Q: The target is a DUF177 domain-containing protein from Candidatus Amoebophilus.

Target sequence: MIKLHEMVIQVPRTDTGSSQEVYQLDDTFFKLFEGNLLETGKLNVNIKLDKTPRHIQLLFSIQGEIELSCDRTLEPFNYPINIERVVHFKIGDEDKELDMDLYMIERQASSIQVAQHIYDFVNLSIPMKRLHPRFADEEEDID

Starting minibinder: GLTFKEILKNAIKHFEKLRKKEDGKVSFEKLADNAYRLFRYRKYDFKEQGGKDSEPIDKEEFKEILKKYLANQ

A: Every structure and binding outcome here comes from computation, not from experiment.

Q: The first step makes the binder mutations K17R, K30H and R42K. K17 touches target L37 and pairs with D71, K30 pairs with target E34, and R42 meets target M128 and hydrogen-bonds to the I126 backbone. What happens?

A: It is a predicted loss, with no reliable placement of the binder. Similar side chains still differ in reach and charge, but no single mutation can be blamed.

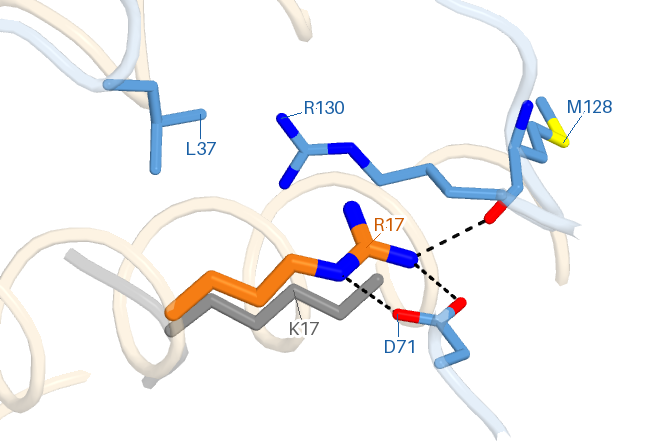
Binder K17R near target L37, D71, M128 and R130, with the old side chain gray, the new one orange and target residues blue. Only one of the repeated predictions is pictured each time, with dashes for its possible hydrogen bonds; a bond that most other predictions lack is treated as absent in the text.

Q: What about N10S and D45Q? N10 rests against target M128, and D45 forms a salt bridge with target R85.

A: The score is about level, so the starting sequence remains the working design. S10 only grazes M128, while Q45 touches target L124 and hydrogen-bonds to its backbone, perhaps offsetting the missing bridge.

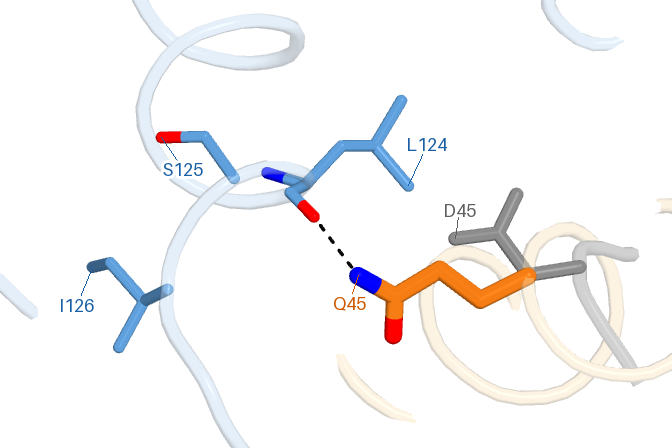
D45Q near target L124, S125 and I126, with the old binder overlaid on the new pose.

Q: Next come L18I and R42I. L18 lies against target N36 and L37, and R42 holds the target's I126 backbone.

A: This pair is inferior by the score, and its pose is uncertain. Isoleucine's side chain cannot make arginine's hydrogen bond, and its branching may fit poorly at 18.

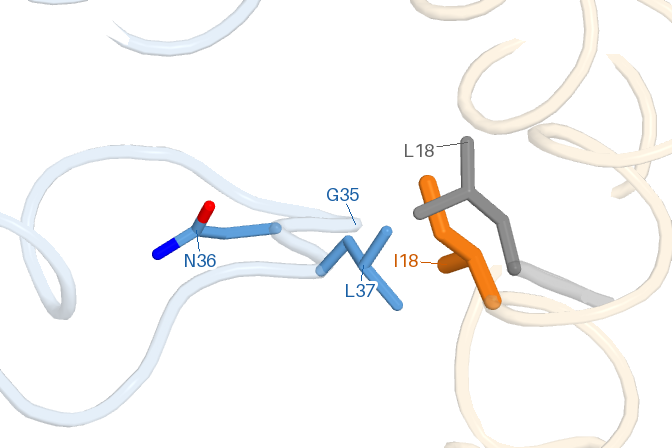
L18I beside target G35, N36 and L37.

Q: How do K21M, R37K and R40K fare? The old residues form salt bridges with target E39, D120 and E97, respectively.

A: They bring a predicted loss and no dependable pose. Methionine removes one charge, and the shorter lysines may bridge less well to the target's acids.

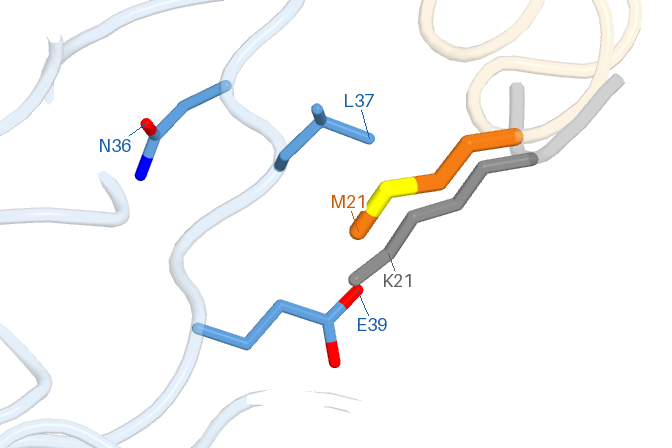
K21M beside target N36, L37 and E39.

Q: Take L2I, H14F and Y41R. L2 touches target M128, H14 touches target L37 and hydrogen-bonds to R130, and Y41 covers target M100, D120, F121 and L124.

A: The variant is superior by the score and becomes the working design. I2 adds contact with target I142, and F14 stays on L37 without the hydrogen bond. R41 keeps M100 and L124 and pairs with target D101, despite the positive R85 nearby. That new pairing may help, although the bridges from binder K30 and D45 disappear.

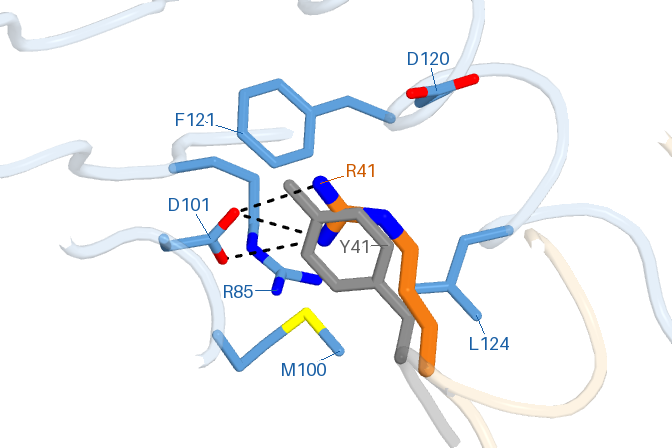
Y41R among target R85, M100, D101, D120, F121 and L124.

Q: From there, what of F14H, K17I and R37W? F14 and K17 share target L37, K17 pairs with target D71, and R37 meets target Q116 and D120.

A: The predicted loss is large, and the binder cannot be placed with confidence. Removing two positive charges that face aspartates is a plausible cause.

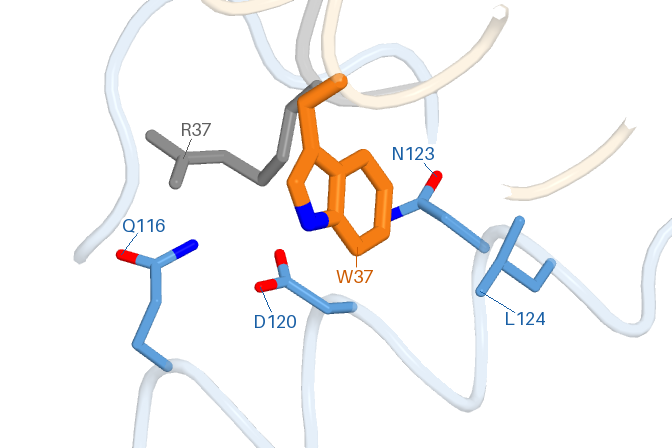
R37W near target Q116, D120, N123 and L124.

Q: Now consider E6R, K21F and Y44W. E6 brushes target I142, K21 binds target E39 and the N36 backbone, and Y44 leans on target M100.

A: By the score this is far inferior, with no settled pose. Phenylalanine cannot replace lysine's polar bonds, and tryptophan may be too bulky beside M100.

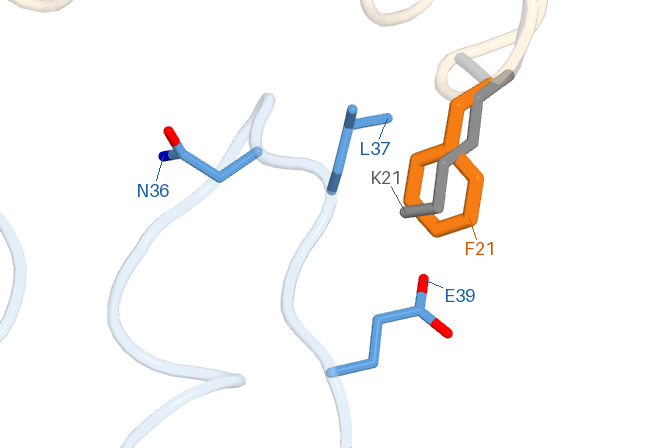
K21F near target N36, L37 and E39, with the variant overlaid on the earlier pose.

Q: And L18K with Y44L? L18 sits against target N36 and L37, and Y44 against target M100.

A: A large predicted loss follows, leaving the pose unclear. A charge may be unwelcome against L37, and leucine may cover M100 less well than a ring does.

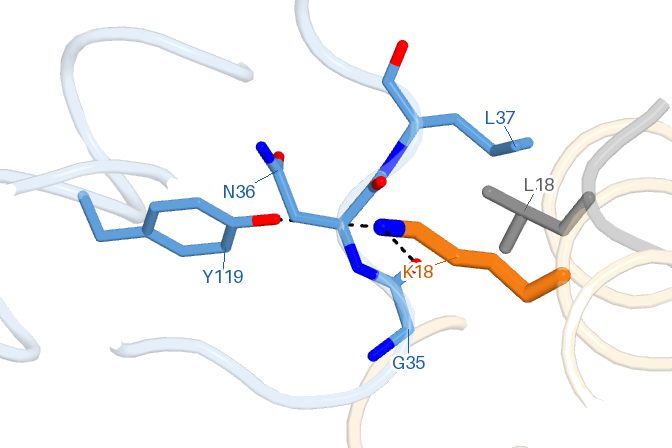
L18K near target G35, N36, L37 and Y119.

Q: The next step pairs I7V with R41Y. I7 lightly touches target M128, and R41 bridges to target D101.

A: It comes out inferior by the score. V7 has no lasting target contact. Y41 regains target F121 and D120, and binder D45 pairs with target R85 again, but the D101 salt bridge becomes a hydrogen bond. This suggests that charge matters near D101, though the shorter valine could contribute.

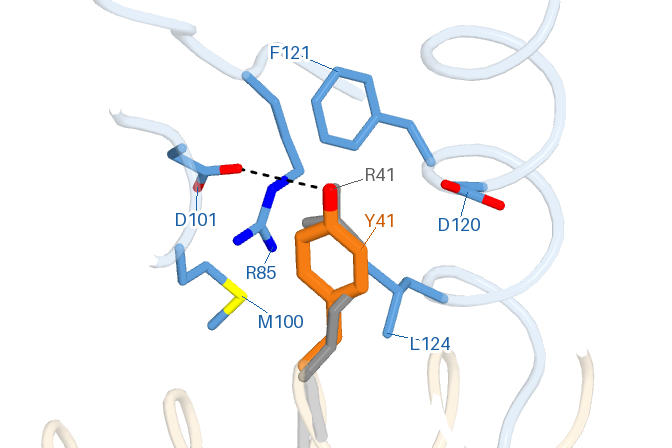
R41Y among target R85, M100, D101, D120, F121 and L124.

Q: What do R37D, R42I and Y44Q do? R37 pairs with target D120, R42 bonds to the target's I126 backbone, and Y44 touches target M100.

A: Together they cause a large predicted loss, without a trustworthy pose. Aspartate at 37 would likely repel D120, while the other mutations remove a hydrogen-bond donor and an aromatic ring.

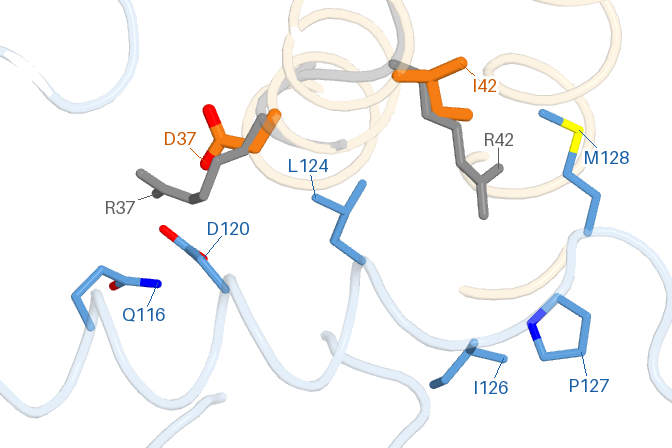
R42I and R37D near target Q116, D120, L124, I126 and M128, with the variant overlaid on the earlier pose.

Q: Then I2R, L18Y and V26R? On the target, I2 touches M128 and I142, L18 touches N36 and L37, and V26 touches E34 and G35.

A: The result is a predicted loss, and the placement is doubtful. Three compact nonpolar side chains become larger and more polar, which may spoil their close fit.

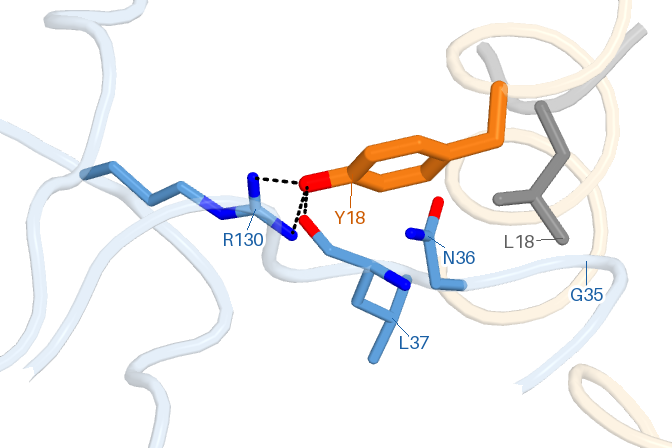
L18Y near target G35, N36, L37 and R130.

Q: How about K25R and R37M? K25 just reaches target E34, while R37 lies against target Q116 and pairs with D120.

A: The pair is far inferior by the score, with no firm pose. Since K25R keeps its charge at a marginal contact, losing the D120 bridge is the likelier explanation.

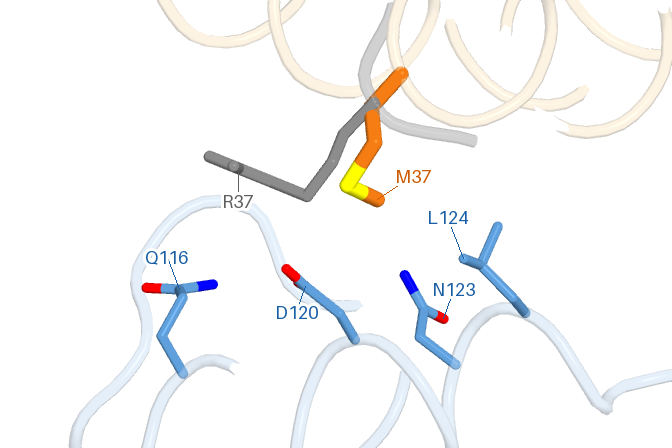
R37M near target Q116, D120, N123 and L124.

Q: Suppose F14H, R41Y and Y44R come together. F14 touches target L37, R41 pairs with target D101, and Y44 touches target M100.

A: There is no clear change in the score, and the working design stays. H14 keeps L37, Y41 hydrogen-bonds to D101, and R44 takes over the D101 salt bridge while still touching M100. It appears that either position can supply the positive charge.

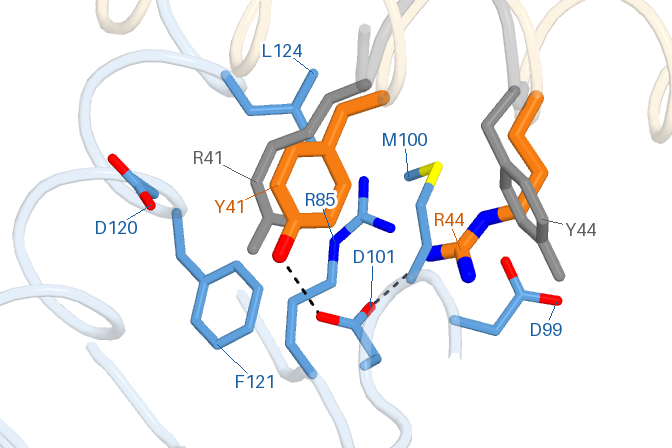
R41Y and Y44R near target R85, M100, D101, D120, F121 and L124.

Q: What follows from E22Y and Y44F? E22, in a binder loop, touches target G35, and Y44 touches target M100.

A: A large predicted gain makes this the working design. Y22 lies against G35 and hydrogen-bonds to the backbones of target G35 and N36, while binder N34 gains contact with N36. F44 keeps M100 without a hydroxyl. The new contacts point toward Y22, which also removes a negative charge near an acidic target loop, but neither mutation is tested alone.

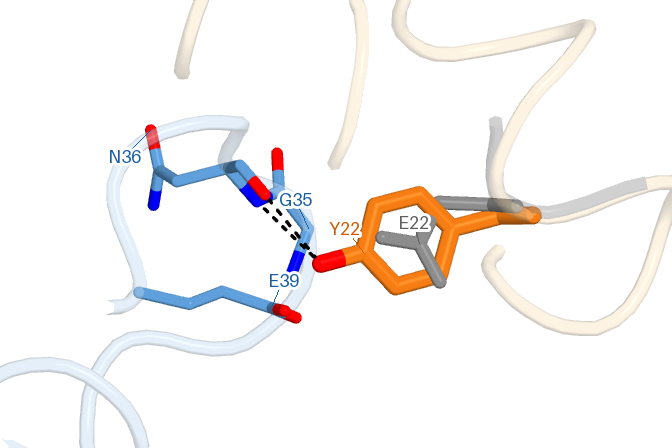
E22Y beside target G35, N36 and E39.

Q: K63E and K68E reverse two charges on the binder's third helix, where neither lysine has a lasting target contact. What is the effect?

A: The score is essentially unchanged, and the mutations are not kept. The glutamates also stay clear of the target, which probably explains the tolerance.

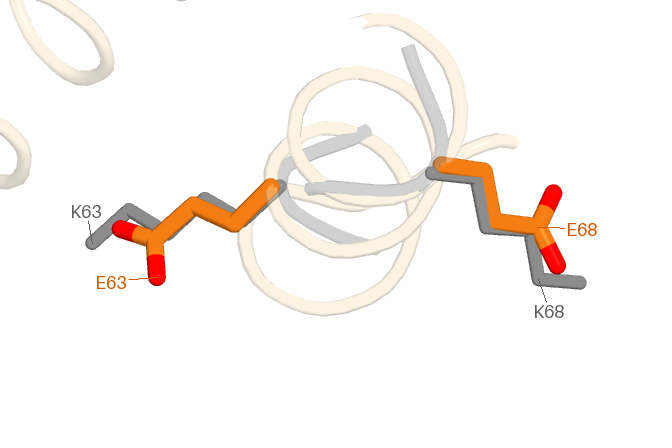
K63E and K68E, with no target residue close enough to draw.

Q: What about K13E, F46W and K47E, in the binder's first two helices? None of the old residues steadily touches the target.

A: This step is a predicted gain and is carried forward. The new residues make no steady contact either. Elsewhere, binder L38 gains target N123 and binder R42 gains target L124, while K21 and K30 each lose a contact. A shift in helix packing is possible, but the contacts do not clearly explain the result.

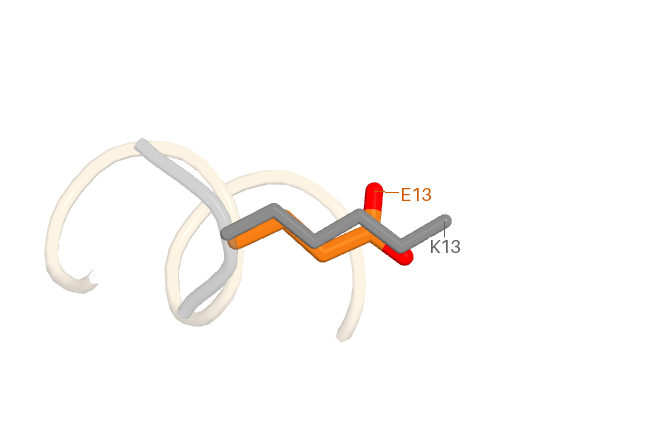
K13E, with no target residue close enough to draw.

Q: Consider F14W, R37F and R40L. F14 touches target L37, R37 pairs with target D120, and R40 pairs with target E97 while touching M100.

A: The variant is far inferior by the score and has no convincing pose. Nonpolar replacements cannot form either salt bridge, probably leaving both acids without partners.

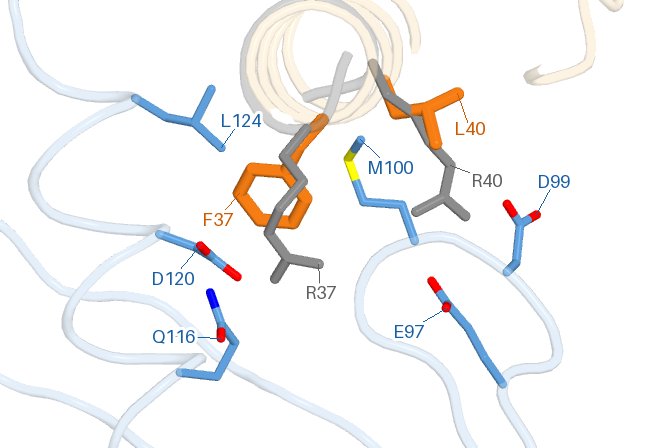
R37F and R40L near target E97, M100, Q116, D120 and L124.

Q: And F14M with D45A? F14 rests on target L37, and D45 is again paired with target R85.

A: The score holds roughly steady, so the working design stands. M14 keeps L37, and A45 has no lasting target contact. As with D45Q, the R85 bridge looks dispensable.

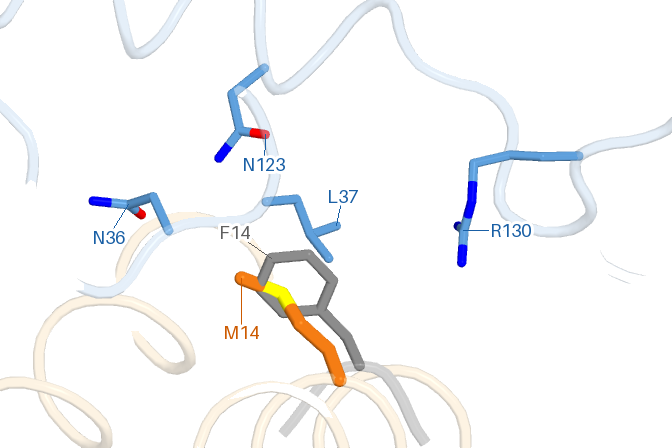
F14M near target N36, L37, N123 and R130.

Q: Which design is best overall?

A: It is the one carrying L2I, K13E, H14F, E22Y, Y41R, Y44F, F46W and K47E. It is far superior to the start by the score, and its interface is modelled with confidence.

Final sequence: GITFKEILKNAIEFFEKLRKKYDGKVSFEKLADNAYRLFRRRKFDWEEQGGKDSEPIDKEEFKEILKKYLANQ

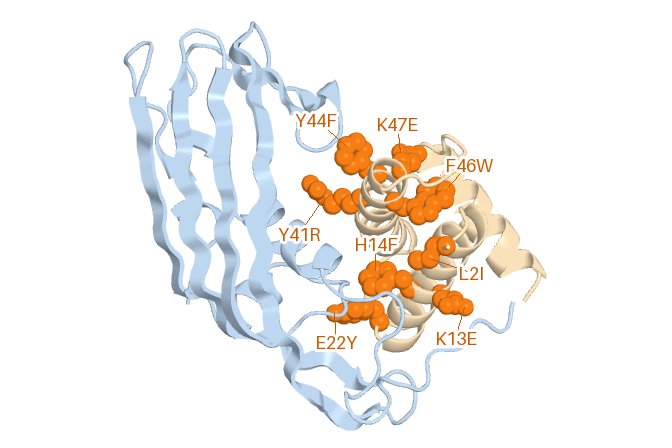
The final complex, with the target pale blue, the binder pale orange and the mutated side chains as orange spheres.

Q: What does this target want from a binder?

A: The predictions favor positive side chains facing its acids: binder K17 at target D71, K21 at E39, R40 at E97, R41 at D101, and R37 at D120. Every step replacing R37 is a predicted loss, even with lysine, though other mutations always accompany it.

They also favor close packing around those charges: binder L18 against target L37, I2 and I7 against M128, L38 against L124, and F44 against M100. The target's exposed backbone suits hydrogen-bond donors, with binder Y22 and N34 at the loop from E34 to N36, and binder R42 at I126.

Binder position 14 appears to accept phenylalanine, histidine or methionine, and position 45 needs no charge. The changes to avoid, judging from combined mutations, are removing the positive charges listed above, replacing L18 or R42, and putting tryptophan, leucine or glutamine at 44.